# Mutating a minibinder against tRNA 2-thiouridine synthesizing protein B

The target is tRNA 2-thiouridine synthesizing protein B from Paraglaciecola.

Target sequence: MTLHIMSTSPFVSNVVENVLSRCVKDDGIILIQDAVYCLAHLPTLNALFDLHKNKDIACYTLEDDMTARGSFFAHRKIDIAPTDFIKRVSVEKFVTLTLEHHQVISW

Starting binder: GVDLGEVPAEIARLLGRPRTPRAFRRRQRRAARYVFRLAREGRLSEERFRRVMQALSALMSSTESTIRAYEEQERAAQ

A model of the two together, with the target as the first chain:
């Protein structure tokens, strides 16, 4: 059970897409920094949803990074119904998640 | 072993809500010293120490990215 820490934007790199191909059942994914833009990148968001549904991948996003980029999301008028599966988490919960997983990989 | 419930909460408290890159770096160093102390005292296993340090490294980068994002949004708002 691996926690994957994603930090790069899907709009400027393929790193997130590459990591999604390596996820196995019951892994976790946390989106931090510019990776929170995945919530506004439909191809990546759909891939995350498929992983969540088909491989029980738990998906998280860091609340502080979402808040810092709030004008981007408001400006794009993103009403993404599938985003409910991505849980917004605090710093405390993020640290807890790293302790709960057998392995942590930063991408 | 250490009480894992205390570690995440203490790290969050030590990091707080800094407003400048300098304050972010200072708080990250303070949190790292806490984690190093726990490991030196035998209160964290080597594996748990490594995972917590990965989280701190990611949070430091997230903090700096957050400050840059706010600064960019302020310039764009003009």
């Amino acid at each position: 059970m691996t926690l994957h820490i994603m930090s790069t934007s899907p709009f400027v790199s393929n790193v997130v897409e590459n990591v999604l191909s390596r996820c196995v059942k019951d892994d976790g994914i946390i989106l931090i920094q510019d990776a929170v833009y995945c919530l506004a990148h439909l191809p990546t968001l759909n891939a995350l949803f498929d992983l969540h549904k088909n491989k029980d991948i738990a998906c998280y996003t860091l609340e502080d990074d979402m808040t810092a980029r709030g004008s981007f999301f408001a400006h794009r008028k993103i009403d993404i119904a599938p985003t409910d599966f991505i849980k917004r988490v605090s710093v405390e919960k993020f640290v807890t998640l790293t302790l709960e997983h057998h392995q942590v990989i930063s991408w | 072993g250490v009480d894992l419930g205390e570690v995440p909460a203490e790290i969050a408290r030590l990091l707080g809500r800094p407003r400048t890159p300098r304050a972010f770096r200072r708080r990250q160093r303070r949190a790292a010293r806490y984690v190093f102390r726990l490991a030196r005292e035998g209160r964290l296993s080597e594996e748990r120490f490594r995972r917590v340090m990965q989280a701190l490294s990611a949070l430091m980068s997230s903090t700096e990215s957050t400050i840059r994002a706010y600064e960019e949004q302020e310039r764009a708002a003009q």

All structures here are computed rather than measured, so read every effect on binding as a prediction.

## T66→V

The T66→V candidate is superior to the starting binder by the score. On binder helix 3, threonine hydrogen-bonds to target D65 and rests against target A68. Valine gives up the hydrogen bond but packs against target D64, D65 and A68, while binder R17 picks up a salt bridge to target D64. The two side chains are similar in shape, so a methyl probably suits this spot better than a hydroxyl. This becomes the parent sequence.

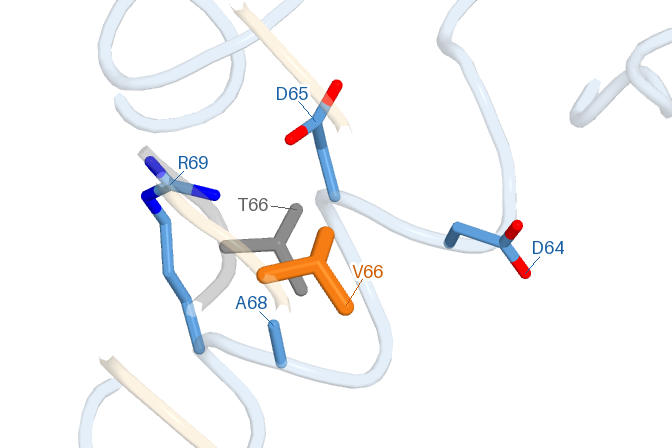
T66→V, with the old side chain in gray, the new one in orange, and target D64, D65, A68 and R69 in blue. Only one of the repeated predictions is pictured each time, with dashes for its possible hydrogen bonds; some don't hold up in repeat predictions, and the text doesn't count them.

## V7→S/V52→I/Y70→I

By the model, V7→S/V52→I/Y70→I is far less likely to bind than the parent sequence. Binder position 7, in helix 1, has no stable target contact either way. In helix 3, I52 meets target L99 as valine did, and I70 packs against target A68 where tyrosine only grazed target T67. Binder V66 loses target D64, but these small changes hardly explain so large a drop. None of the mutations is kept.

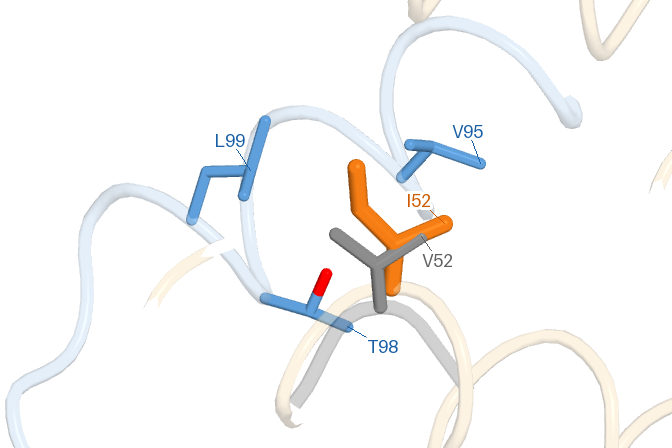
V52→I beside target V95, T98 and L99.

## R48→E/R51→Y/S65→K

The helix 3 combination R48→E/R51→Y/S65→K is computed to be unfavorable. Binder E48 still touches target L99, but Y51 loses arginine's hydrogen bonds to the backbone of target T98, H101 and H102. Binder K65 trades serine's hydrogen bond to target R69 for a salt bridge to target D34, leaving its positive charge close to that arginine. Repulsion or the lost hydrogen bonds could be responsible, and the parent sequence stays.

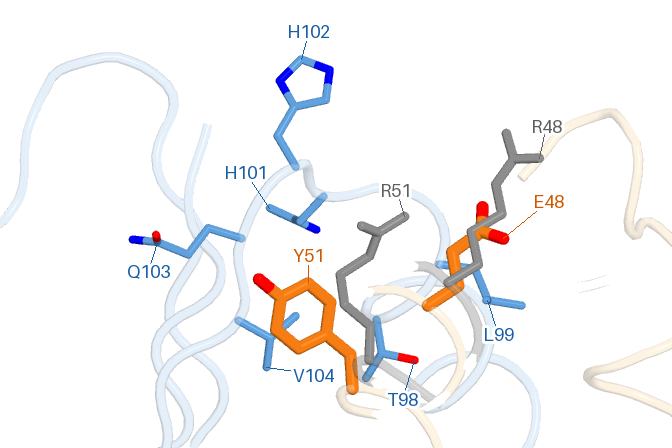
R51→Y and R48→E with target T98, L99 and H101 through V104.

## I11→A

I11→A is far inferior by the score. The isoleucine in binder helix 1 packs against target V95, and with alanine the model cannot place the binder reliably. Removing most of this hydrophobic side chain may leave a gap at the interface or loosen the binder's own helix packing. Isoleucine stays.

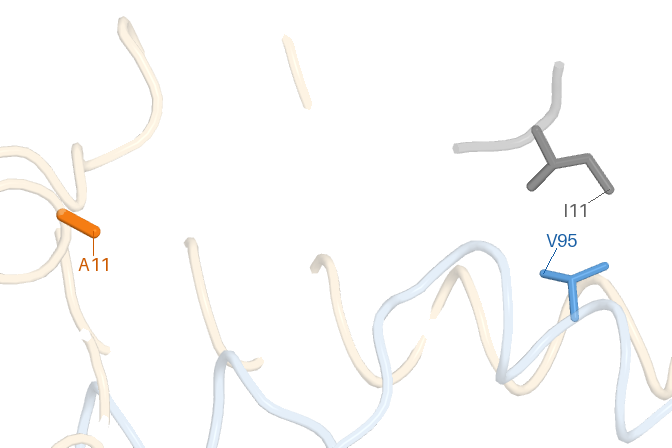
I11→A laid onto the parent sequence's pose, next to target V95.

## R48→Y/A58→M/A69→E

With R48→Y/A58→M/A69→E, all in helix 3, the candidate is much less likely to bind, by the model. Binder Y48 keeps the contact with target L99. M58 retains alanine's contacts with target I5 and F94 and also reaches target S106. Binder E69 forms a salt bridge to target R69 but sits near the like charge of target D34.

Meanwhile, binder R51 loses its packing against target V104, and binder Q54 its hydrogen bond to that residue's backbone. Methionine may be pushing the helix off this strand, though its effect cannot be separated from the others. The set is discarded.

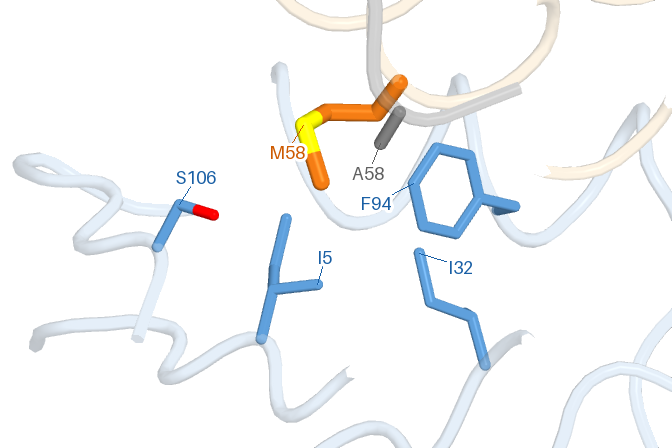
A58→M among target I5, I32, F94 and S106.

## L59→I

L59→I is computed to be unfavorable. Both side chains reach from binder helix 3 to target V91 and F94, although binder A12 loses contact with target V91 in the mutant. Isoleucine branches closer to the backbone and is less helix-friendly, so shape probably matters here as well as hydrophobicity. Leucine is retained.

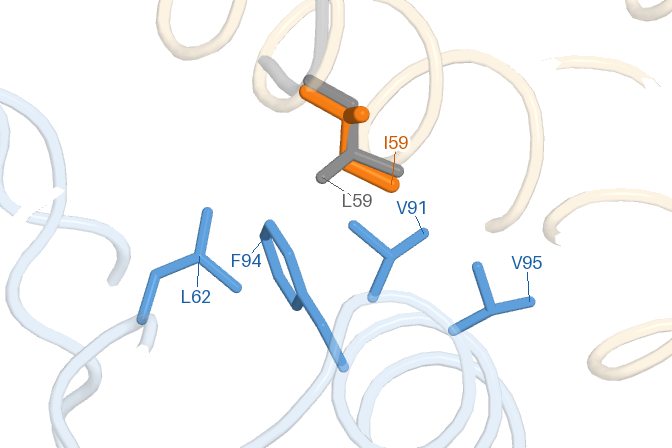
L59→I with target L62, V91, F94 and V95.

## P8→A

By the score, P8→A is inferior to the parent sequence. Proline in binder helix 1 nestles against target E92, V95, T96 and L99, whereas alanine reaches only V95 and T96. The ring seems to cover this surface better than a methyl can, and a new contact from binder L4 to target L99 does not make up the difference. Proline stays.

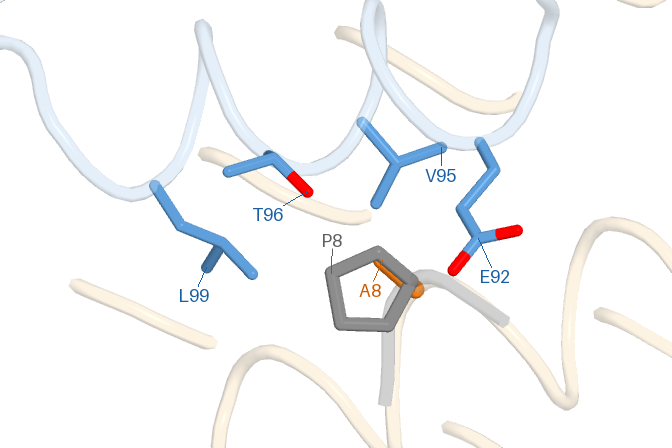
P8→A against target E92, V95, T96 and L99.

## I11→F

I11→F is computed to be strongly unfavorable and is dropped. As with alanine, no reliable pose emerges, so there are no new contacts to compare with isoleucine's packing against target V95. Since both a smaller and a larger side chain fare badly, binder position 11 appears to need a close steric fit.

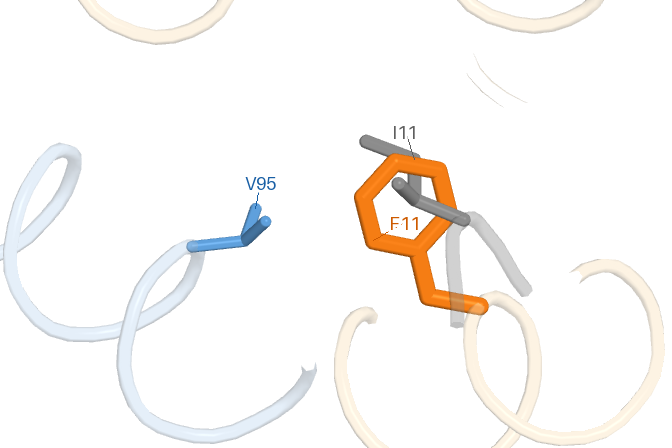
I11→F near target V95.

## R17→K

The R17→K candidate is about as likely to bind as the parent sequence, by the model. From a binder loop, either side chain forms a salt bridge to target D64, suggesting that lysine's charge can stand in for arginine's. With nothing gained, R17 remains.

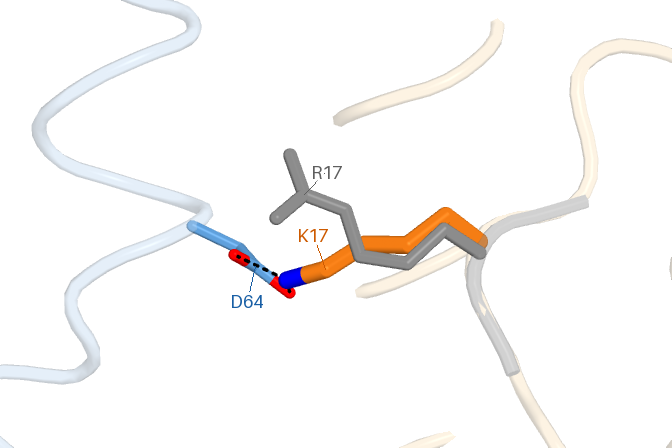
R17→K opposite target D64.

## A69→I

A69→I is far superior by the score. Alanine on binder helix 3 touches only target A68, while isoleucine packs against target R69 too. Arginine has a nonpolar stem beneath its charged tip, and a larger hydrophobic neighbor plausibly benefits from covering it. Elsewhere, binder L4 gains contact with target L99 and binder A55 with target F94, while binder V66 loses target D64. This candidate, carrying V66 and I69, becomes the parent sequence.

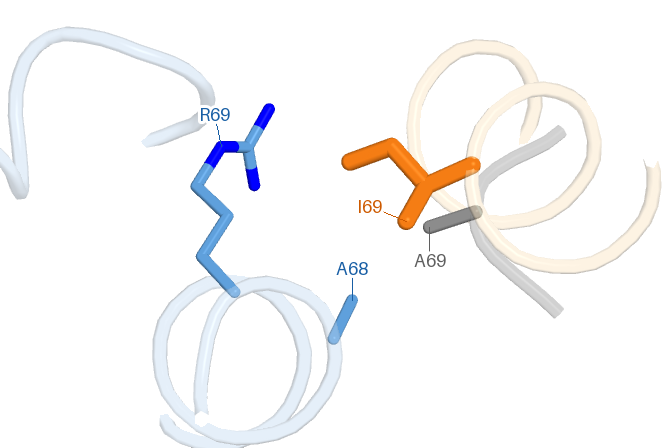
A69→I beside target A68 and R69.

## A9→V/A12→N/R51→T

Together, A9→V/A12→N/R51→T are computed to be roughly neutral. In binder helix 1, V9 packs against target E92, which alanine only brushed, and N12 keeps the contacts with target V91 and E92. In helix 3, T51 loses arginine's hydrogen bonds to the backbone of target T98 and H101 and instead leans on target T98 and L99. Either those bonds are dispensable or gains and losses cancel. The parent sequence is unchanged.

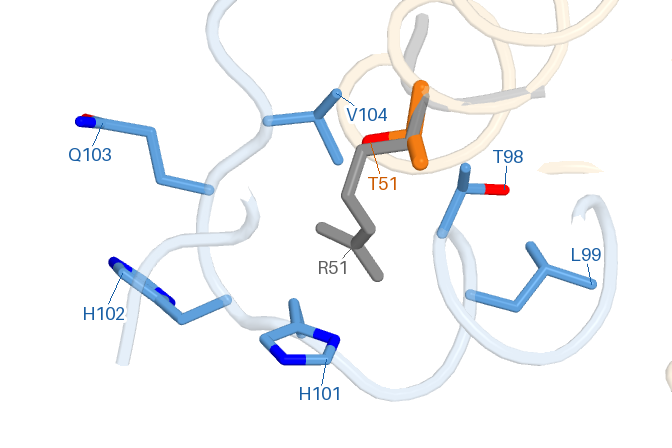
R51→T with target T98, L99 and H101 through V104.

## Y70→A

Y70→A is about level with the parent sequence by the score. Removing the ring from binder helix 3 ends its contact with target A68, and binder L4 and V66 lose target L99 and D65, respectively. The tyrosine apparently contributes little despite its size, but the mutation brings no gain and is not kept.

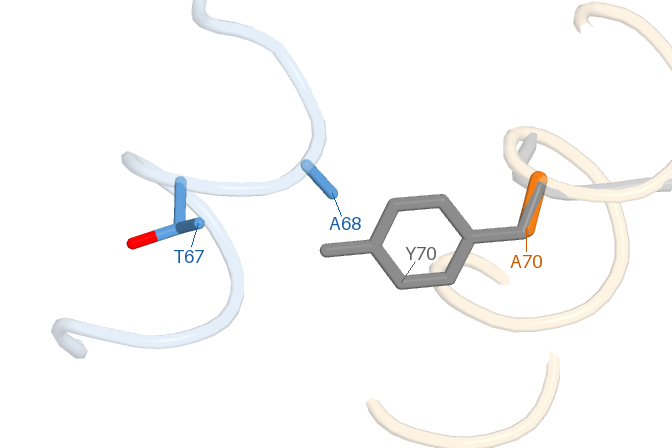
Y70→A near target T67 and A68.

## S62→P

By the model, S62→P makes the design far less likely to bind. Binder S62 hydrogen-bonds to target D65, whereas proline makes no lasting contact. The pose shifts, with binder S65 losing its hydrogen bond to target R69 and binder V66 its packing against target D65. Proline lacks the backbone NH needed in the middle of a helix, so distortion of helix 3 may matter as much as the missing hydroxyl. Serine stays.

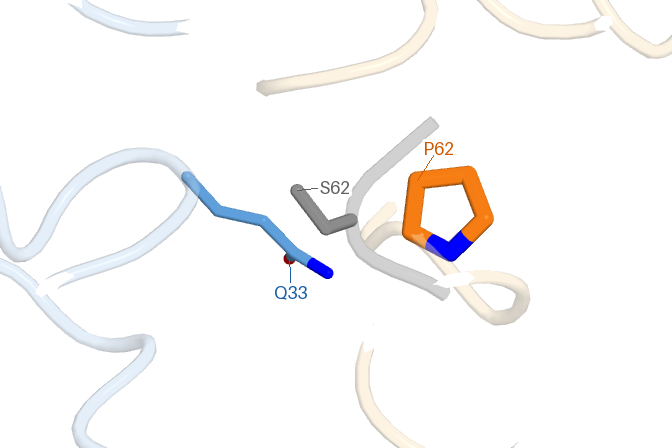
S62→P near target Q33, with the old binder laid onto the new pose.

## Q73→V

The Q73→V candidate is inferior by the score. Late in binder helix 3, glutamine hydrogen-bonds to the backbone of target A68. Valine is shorter, has no polar side-chain group and makes no stable target contact. The lost bond is a plausible cause, as is valine's weaker preference for helices. Glutamine is kept.

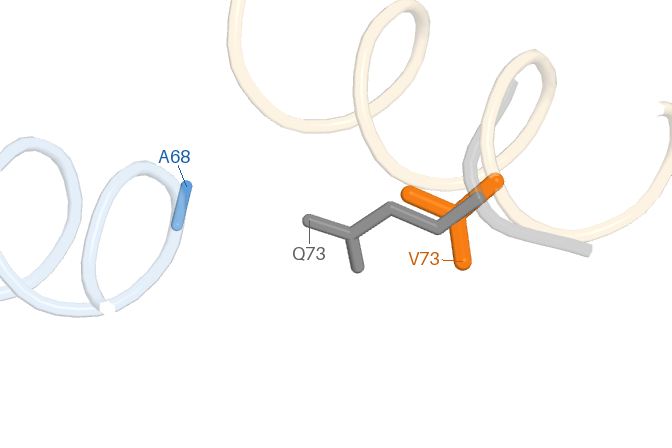
Q73→V next to target A68.

## A39→H/R51→K/E71→Q

A39→H/R51→K/E71→Q is computed to be favorable. Binder positions 39, in helix 2, and 71, in helix 3, have no persistent target contact before or after. K51 keeps the hydrogen bond to the backbone of target H101 and the packing against target V104, but drops arginine's contacts with target T98 and H102. The contacts do not explain the gain, and no single mutation can take credit. All three enter the parent sequence.

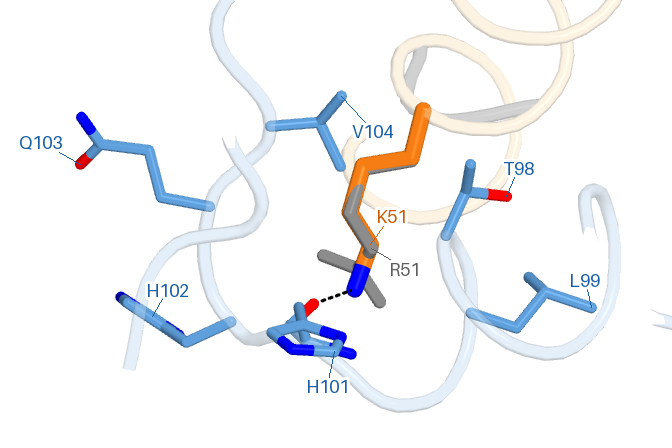
R51→K with target T98, L99 and H101 through V104.

## A12→H

A12→H leaves the design about equally likely to bind, by the model. Histidine in binder helix 1 touches target V91 and E92, just as alanine does. Asparagine did the same earlier, so this position seems to have spare room without rewarding extra bulk. Alanine remains.

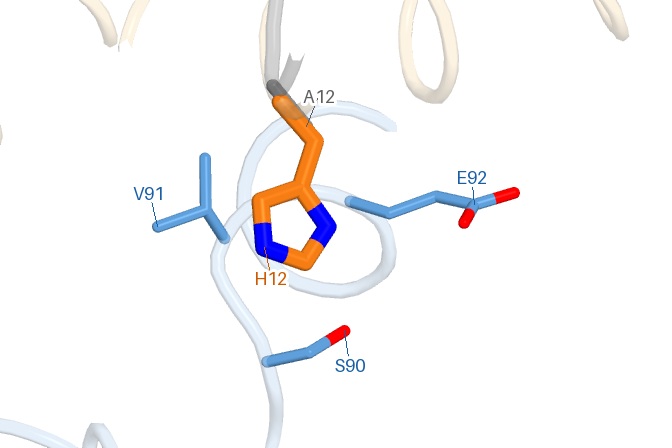
A12→H beside target S90, V91 and E92.

## R48→H

R48→H is computed to be essentially neutral and is not adopted. Histidine on binder helix 3 rests against target L99, as arginine, glutamate and tyrosine all do here. That contact seems to depend little on side-chain identity.

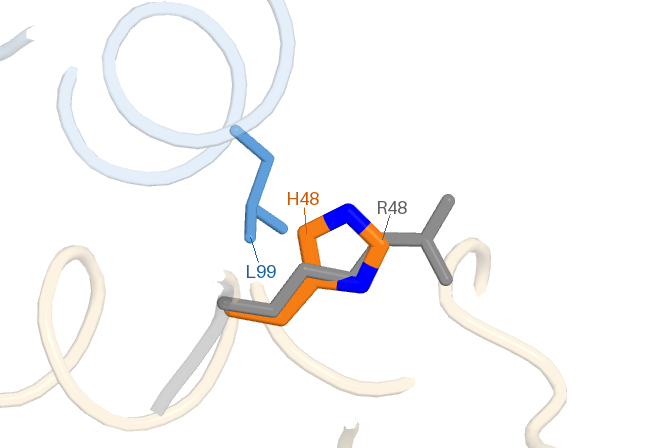
R48→H against target L99.

## The resulting design and what the target favors

The best design carries A39→H/R51→K/T66→V/A69→I/E71→Q. It is far superior to the starting binder by the score, and its interface is predicted with confidence.

Final binder: GVDLGEVPAEIARLLGRPRTPRAFRRRQRRAARYVFRLHREGRLSEERFRKVMQALSALMSSTESVIRIYQEQERAAQ

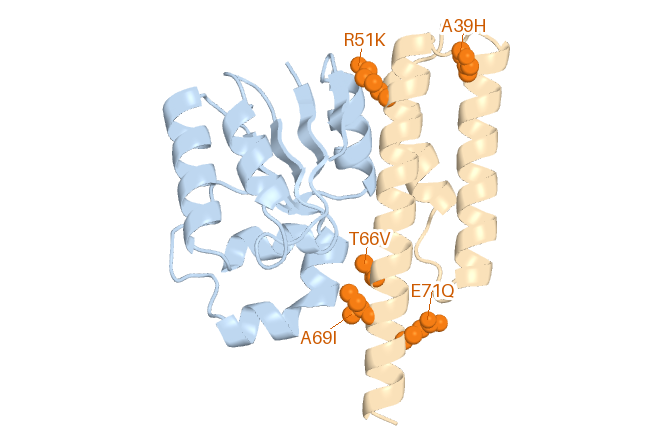
The final complex, with the target in pale blue, the binder in pale orange and side chains that differ from the start as orange spheres.

The predictions favor closely fitted nonpolar side chains against the target helix bearing V91, F94, V95 and L99. On the binder, that means proline at 8, isoleucine at 11 and leucine at 59, each preferred to the replacements tried. Alanine at 58 fits against target I5 and F94, though the evidence against enlarging it comes only from a combined change.

Around target D65, A68 and R69, the predictions favor branched hydrophobic residues on the binder, with valine at 66 and above all isoleucine at 69. Polar contacts complete the modeled interface: binder S62 and S65 bond to target D65 and R69, binder K51 and Q54 to the backbone of target H101 and V104, and either arginine or lysine at binder position 17 pairs with target D64. Glutamine is preferred to valine at binder position 73, although its hydrogen bond is not a steady feature of the final model.

Binder positions 12, 48 and 70 look more forgiving. The changes to avoid, by the model, are shrinking or enlarging binder I11, putting proline in the middle of helix 3 and, more tentatively, adding charges near target D34 and R69, where a salt bridge to one comes with a like charge close to the other.